The target is a lysozyme inhibitor LprI-like N-terminal domain-containing protein from Pseudomonadota, and the binder is a nanobody, a single antibody domain that grips mainly through three loops, CDR1 to CDR3. Residues are numbered sequentially along each chain. Every structure here is modelled, and each change in binding is a prediction, not a measurement.

Target sequence: MSPRFLLALTPLLFTTMAHAVDCANANDQGTMNQCAAEQYKAADKELNTLYQQITKRLKDNPDAKKLLVSAQRNWVAFRDAECEFSTSTVSGGSVYPLIYSLCNTNLTKARVETFKRYLTCEEGDMSCPVPEA

Starting nanobody: QVQLVESGGGLVQAGGSLRLSCAASGSISSALRNGWYRQAPGKQRELVAAIFIFRVLMYADSVKGRFTISRDNAKNTVYLQMNSLKPGDTAVYYCNLIKYKSGPFENYWGQGTQVTVSS

The site on the target combines two surfaces. Helical residues, among them Met32, Val95, Leu98, Ile99 and Leu102, offer a largely greasy face, edged by polar Gln29, Thr105 and Asn106. Beside it, a loop running from Cys23 through Ala24 and Ala26 to Asn27 offers backbone and side-chain polar groups. In the starting design, CDR2 covers much of the greasy face, with Phe54 at its centre, while Arg33 of CDR1 hydrogen-bonds to the loop. CDR3 adds Ile98, Tyr100 and Phe105.

Each mutant below is built on the best design so far and compared with it.

## Mutant 1: R33H + F54L + L57Y + F105T

These substitutions span all three CDRs. The binder's Arg33 hydrogen-bonds to the target's Ala26 backbone and to Asn27. Phe54 packs against target Ser86, Thr87, Ile99, Leu102, Cys103 and Asn106, and Phe105 against Gln29 and Met32. Leu57 only grazes Gln39 and Lys109.

The mutant is predicted to be strongly deleterious, and the starting design stays. The model settles on no trustworthy binding mode, so new contacts cannot be read. Lost aromatic surface at 54 and 105 may contribute, but the four changes cannot be separated.

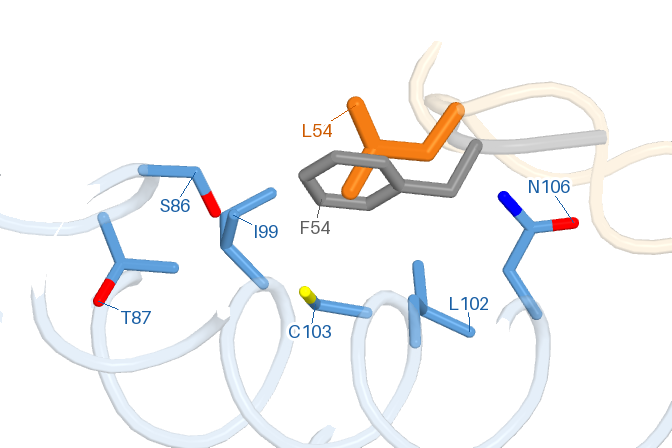
F54L in the first mutant, with the old side chain gray, the new one orange and target residues Ser86, Thr87, Ile99, Leu102, Cys103 and Asn106 blue. The close-ups each come from a single predicted structure, whose polar contacts are dashed; the description keeps to bonds found in a majority of the models.

## Mutant 2: I98K

Ile98, in CDR3, packs on the target's Met32. The substitution exchanges a greasy side chain for a long, positively charged one.

It is predicted to be beneficial, and I98K is carried forward. Lys98 still lies against target Met32, but now also hydrogen-bonds to the backbone of Ala26 and to Asn27. Nearby, the binder's Phe105 gains contact with target Asn27 and Leu98, while Met58 loses Cys23. Lysine probably suits this spot because its chain can cover a greasy neighbour while its charged end meets polar groups.

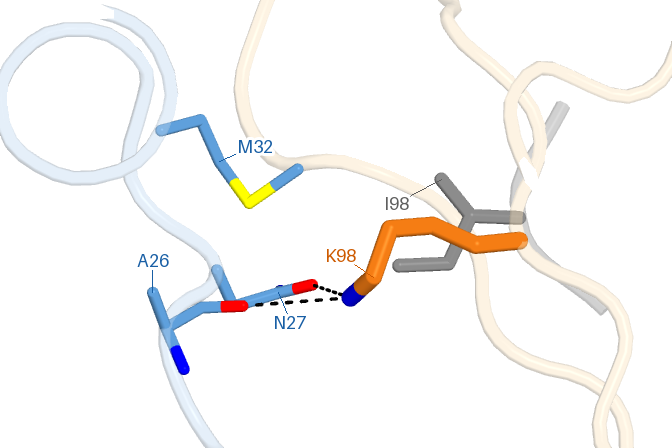
I98K beside target residues Ala26, Asn27 and Met32.

## Mutant 3: I53R + F54I + K98N + F105E

In the best design so far, the binder's Ile53 packs on target Ile99 and Leu102, and Phe54 covers the same pair plus Ser86, Cys103 and Asn106. Lys98 holds the contacts just described. Phe105 packs on Asn27, Gln29, Met32 and Leu98, and its backbone hydrogen-bonds to Asn27.

Predicted affinity falls sharply, and the best design so far is unchanged. No reliable placement of the binder emerges. Charged side chains at 53 and 105 would face greasy target residues, a likely cost, though no single substitution can be blamed.

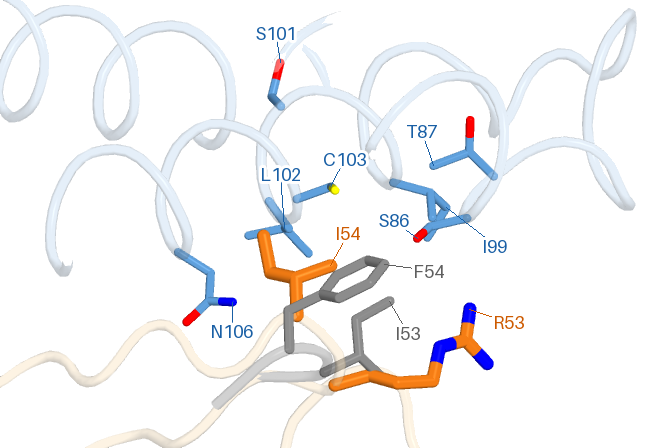
F54I and I53R laid onto the earlier design's pose, near target residues Ser86, Thr87, Ile99, Ser101, Leu102, Cys103 and Asn106.

## Mutant 4: F52W

Phe52, in CDR2, packs on the target's Leu102. Tryptophan keeps the aromatic character and adds size.

Alone, the substitution is predicted to be deleterious, so Phe52 stays. Yet Trp52 touches more: target Met32, Leu98 and Leu102. The binder's Arg33 regains its hydrogen bonds to Ala26 and Asn27, and Met58 reaches Cys35. Against this, Tyr37 loses its bond to the Ala24 backbone, Lys98 its bond to Asn27, and Phe105 its packing on Asn27. The larger ring may disturb these neighbours, but the contact changes do not settle the matter.

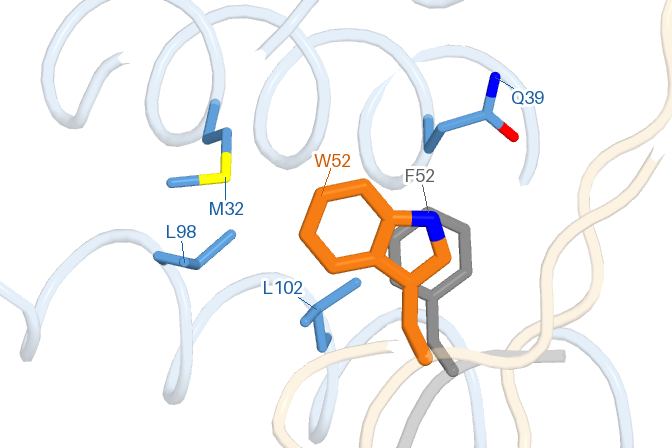
F52W near target residues Met32, Gln39, Leu98 and Leu102.

## Mutant 5: L32F + R33Y + F52Y + Y100F

The binder's Leu32 packs on target Leu98, Phe52 on Leu102 and Tyr100 on Val95. Arg33 now merely brushes Cys23 and Ala24.

The combination is predicted to be highly deleterious, and nothing is carried forward. Phe32 keeps target Leu98; Tyr33 and Tyr52 both reach Met32, with Tyr52 also holding Leu102; Phe100 touches Val95 and Leu98. Elsewhere, Phe54 loses Ser86, and Phe105 trades Leu98 for Asp28. So much contact survives that it does not explain so large a drop.

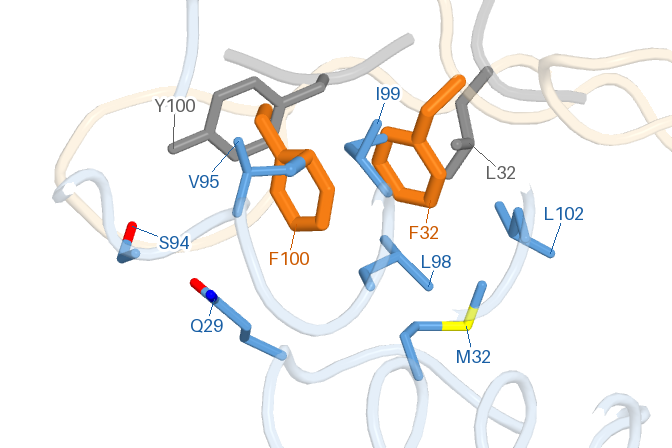
Y100F and L32F near target residues Gln29, Met32, Ser94, Val95, Leu98, Ile99 and Leu102.

## Mutant 6: L32Y + F52V + F54Y + P104Q

Leu32, Phe52 and Phe54 of the binder still cover the target's greasy helical face as before. Pro104, in CDR3, has no lasting contact with the target.

Predicted affinity drops by a large margin, leaving the best design so far in place. Tyr32 reaches target Met32, Leu98 and Leu102, Val52 keeps Leu102, and Tyr54 adds a hydrogen bond to Ser86 to its earlier packing. Meanwhile Val56 loses Asn106, Lys98 loses Met32 and Phe105 loses Asn27. Those losses fit the direction of the result, but do not show which substitution drives it.

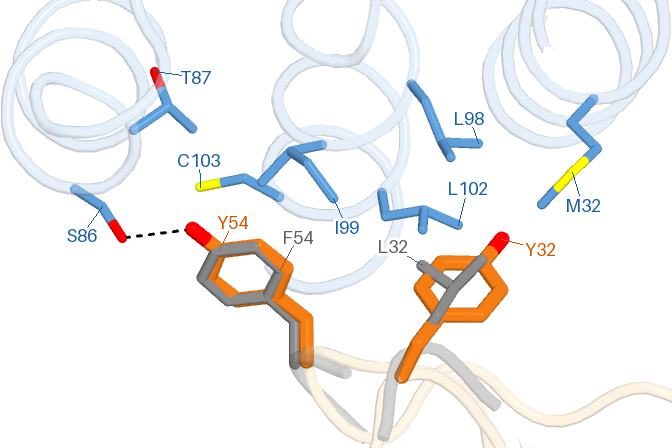
F54Y and L32Y near target residues Met32, Ser86, Thr87, Leu98, Ile99, Leu102 and Cys103.

## Mutant 7: R33A + I53D + L57G + P104K

Here the binder's Arg33 has only slight contact with target Cys23 and Ala24, Ile53 packs on Ile99 and Leu102, and Leu57 hydrogen-bonds to Lys109 through its backbone. Pro104 again has no steady partner.

The mutant is predicted to be severely deleterious and is set aside. Its pose is too uncertain to interpret. One plausible cost is Asp53, whose negative charge would sit where a greasy side chain meets target Ile99 and Leu102.

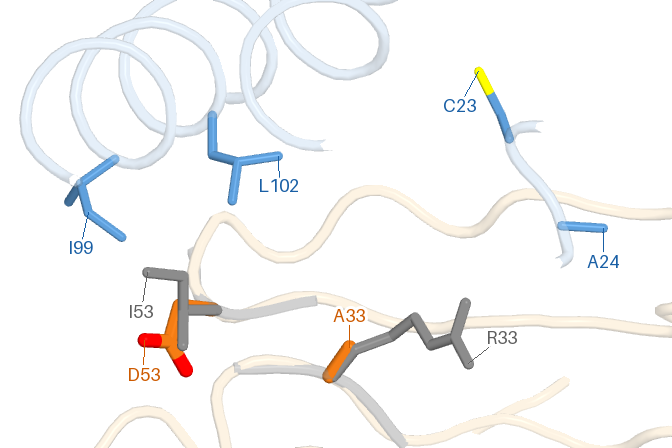
I53D and R33A laid onto the earlier design's pose, near target residues Cys23, Ala24, Ile99 and Leu102.

## Mutant 8: I53T + F54W + Y100Q + F105T

Three of these binder positions, 53, 54 and 105, pack on the target's helical face, and Phe105 also bonds to Asn27 through its backbone. Tyr100 packs on target Val95.

A large fall in affinity is predicted, and the best design so far remains. The modelled interface is not dependable enough to list new contacts. Threonine and glutamine offer less greasy surface than the residues they replace, which may weaken packing; the effect of F54W cannot be isolated.

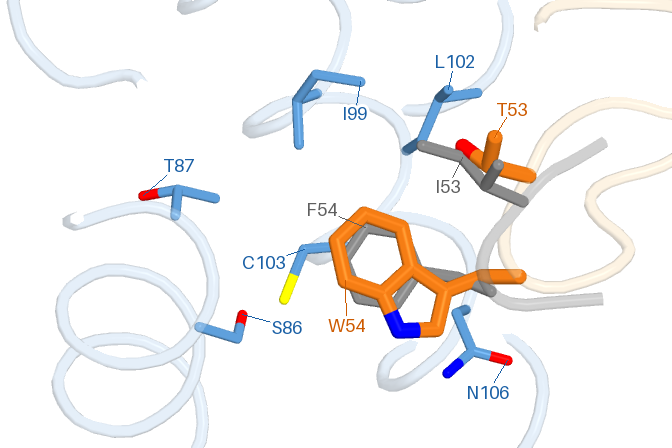
F54W and I53T near target residues Ser86, Thr87, Ile99, Leu102, Cys103 and Asn106.

## Mutant 9: L57T

Leu57 sits at the edge of CDR2, where its backbone hydrogen-bonds to the target's Lys109.

The single substitution is predicted to be deleterious, and Leu57 is retained. Thr57 loses that bond and only skims target Gln39. The binder's Ile53 loses Leu102 and Phe54 loses Ser86. Arg33 gains bonds to the Ala26 backbone and to Asn27, while Tyr37 switches from the Ala24 backbone to Asn27. The weaker CDR2 contacts probably outweigh these polar gains.

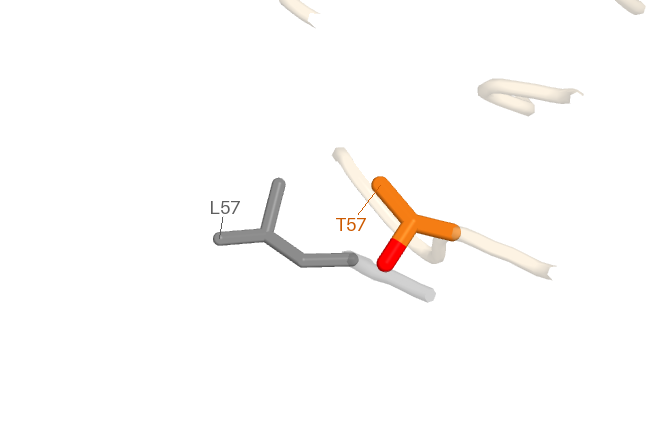
L57T at the edge of CDR2, with no target residue close enough to be drawn.

## Mutant 10: Y100W

Tyr100, in CDR3, packs on the target's Val95. Tryptophan is a larger aromatic residue.

The substitution is predicted to be neutral, so the best design so far keeps Tyr100. Trp100 stays on target Val95 and adds a hydrogen bond to Gln29. The contacts do not explain why this addition brings no predicted gain.

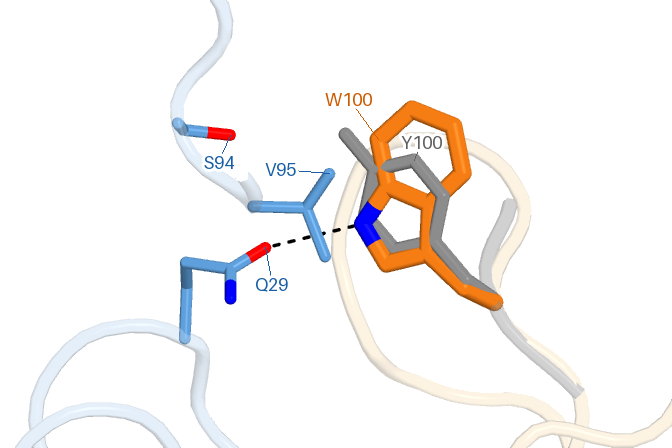
Y100W near target residues Gln29, Ser94 and Val95.

## Mutant 11: K101E

Lys101 is a CDR3 residue without steady contact with the target. This substitution reverses its charge.

Predicted affinity is essentially unchanged, and Lys101 stays. Glu101 likewise finds no lasting partner, which probably explains why the swap matters so little.

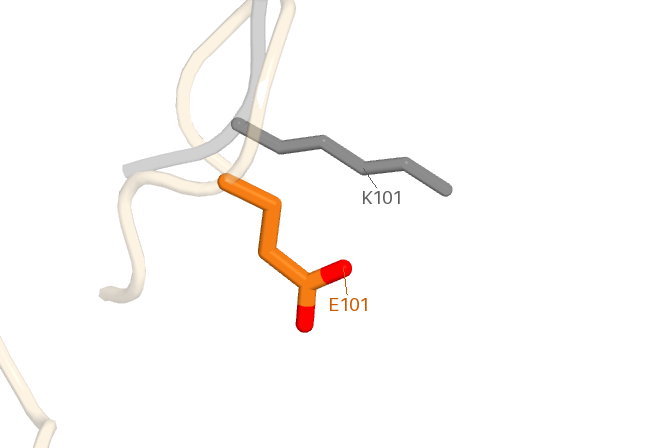
K101E in CDR3, with no target residue close enough to be drawn.

## Mutant 12: R33S + V56K + Y100H + F105K

The binder's Val56 packs on target Leu102, Thr105 and Asn106. Tyr100 covers Val95, Phe105 spans Asn27, Gln29, Met32 and Leu98, and Arg33 lies loosely by Cys23 and Ala24.

The mutant is predicted to be profoundly deleterious, and none of it is kept. Again no convincing complex forms in the model. Lysine at 105 would put a charge against target Met32 and Leu98, a probable penalty, but the other three changes may matter too.

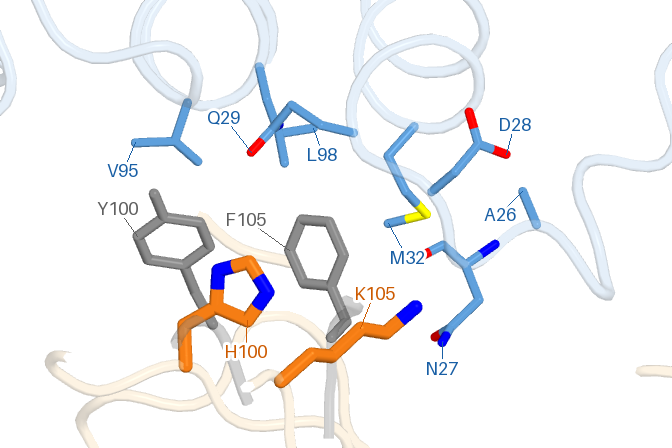
F105K and Y100H laid onto the earlier design's pose, near target residues Ala26, Asn27, Asp28, Gln29, Met32, Val95 and Leu98.

## Mutant 13: L32I + F52W + I53L + Y100W

All four substitutions stay hydrophobic. Beforehand, the binder's Leu32 packs on target Leu98, Phe52 on Leu102, Ile53 on Ile99 and Leu102, and Tyr100 on Val95.

Together they are predicted to be beneficial, and all four are carried forward. Ile32 touches target Leu98 and Ile99, Trp52 spans Met32, Cys35, Leu98 and Leu102, Leu53 keeps Ile99, and Trp100 adds Gln29 to Val95. Arg33 now bonds to the Cys23 and Ala24 backbones, and Phe105 gains a backbone-to-backbone bond with Asn27; Val56 loses Asn106. Since F52W alone is unfavorable and Y100W alone neutral, the gain probably depends on the combination or on the untested single changes L32I and I53L.

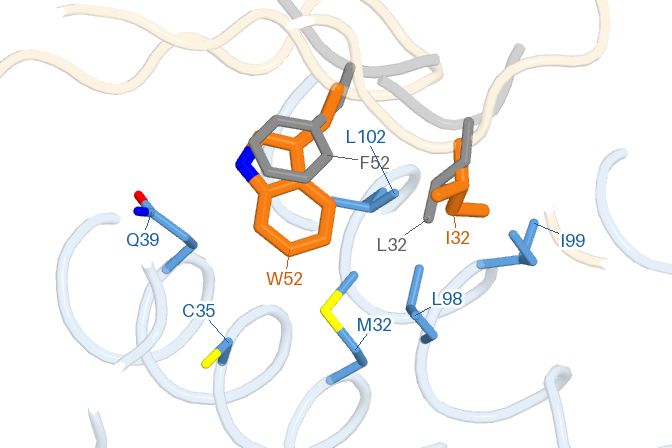
F52W and L32I near target residues Met32, Cys35, Gln39, Leu98, Ile99 and Leu102.

## Mutant 14: V56L + K98R + P104V + N107P

The binder's Val56 packs on target Leu102 and Thr105. Lys98 bonds to the Ala26 backbone and Asn27 while covering Met32, Asn107 also hydrogen-bonds to Asn27, and Pro104 barely meets it.

Predicted affinity falls heavily, and the best design so far stands. Leu56 adds target Asn106, and Arg98 keeps both hydrogen bonds but loses Met32. Pro107 packs on Asn27 without bonding to it, and Val104 has no steady contact. Ile32 loses Ile99, Trp52 loses Leu98 and Phe54 loses Ser86. The lost polar and greasy contacts may both contribute.

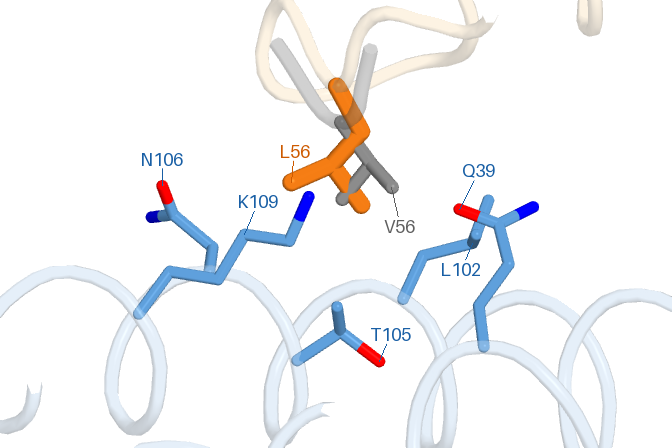
V56L near target residues Gln39, Leu102, Thr105, Asn106 and Lys109.

## Mutant 15: W52M + K98L + W100M + P104T

The binder's Trp52 spans target Met32, Cys35, Leu98 and Leu102; Trp100 packs on Val95 and bonds to Gln29. Lys98 has its usual three partners, and Pro104 slightly touches Asn27.

The mutant is predicted to be markedly deleterious, so all four original residues remain. Met52 keeps only target Leu102, Leu98 of the binder only Met32, and Met100 only Val95; Thr104 has no steady contact. Arg33 shifts its bonds from Cys23 and Ala24 to Ala26 and Asn27, Ile32 loses Ile99, and Val56 regains Asn106. Lost aromatic surface and lost polar bonds both fit the result.

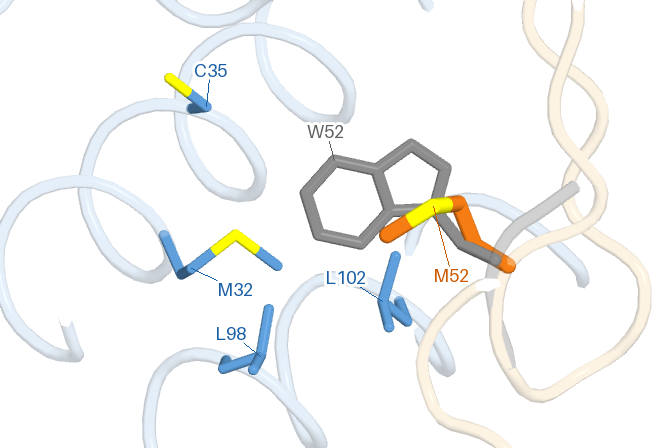
W52M near target residues Met32, Cys35, Leu98 and Leu102.

## What this target wants from a binder

The best design overall is mutant 13, which combines I98K with L32I, F52W, I53L and Y100W. It is predicted to bind far better than the starting nanobody.

Final nanobody: QVQLVESGGGLVQAGGSLRLSCAASGSISSAIRNGWYRQAPGKQRELVAAIWLFRVLMYADSVKGRFTISRDNAKNTVYLQMNSLKPGDTAVYYCNLKKWKSGPFENYWGQGTQVTVSS

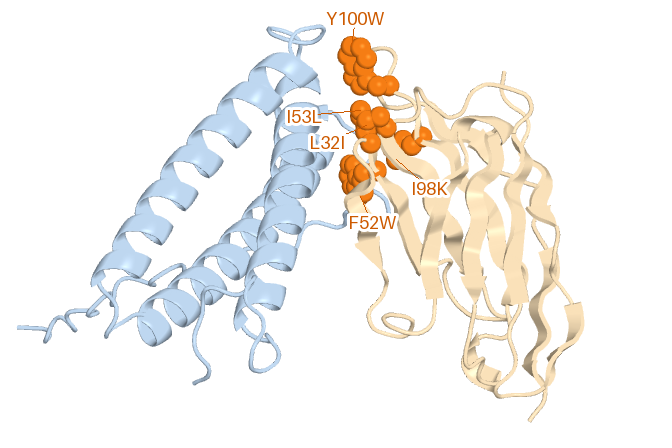
The whole final complex, with the target pale blue, the binder pale orange and the side chains that differ from the start shown as orange spheres.

The predictions favor a greasy, partly aromatic surface beside a few well-placed polar groups. Position 98 gives the clearest lesson: lysine improves on isoleucine by itself, covering target Met32 while bonding to Ala26 and Asn27. Asparagine, arginine and leucine there appear only in failing combinations, so their own effects stay open.

Against the target's helical face, the best design uses Ile32, Trp52, Leu53, Phe54 and Val56. Trp52 is favored only in company. Phe54 and Phe105 are best kept, since every mutant that changes either is predicted to do much worse, though never through that change alone. Charged residues at 53 and 105 are sensible to avoid, with the same caution. Position 100 accepts tyrosine or tryptophan.

Arg33 can serve the polar loop, and Asn107 adds a bond to target Asn27; replacements at both remain untested singly. Leu57 is worth keeping over threonine, while position 101, away from steady contact, tolerates even a reversed charge.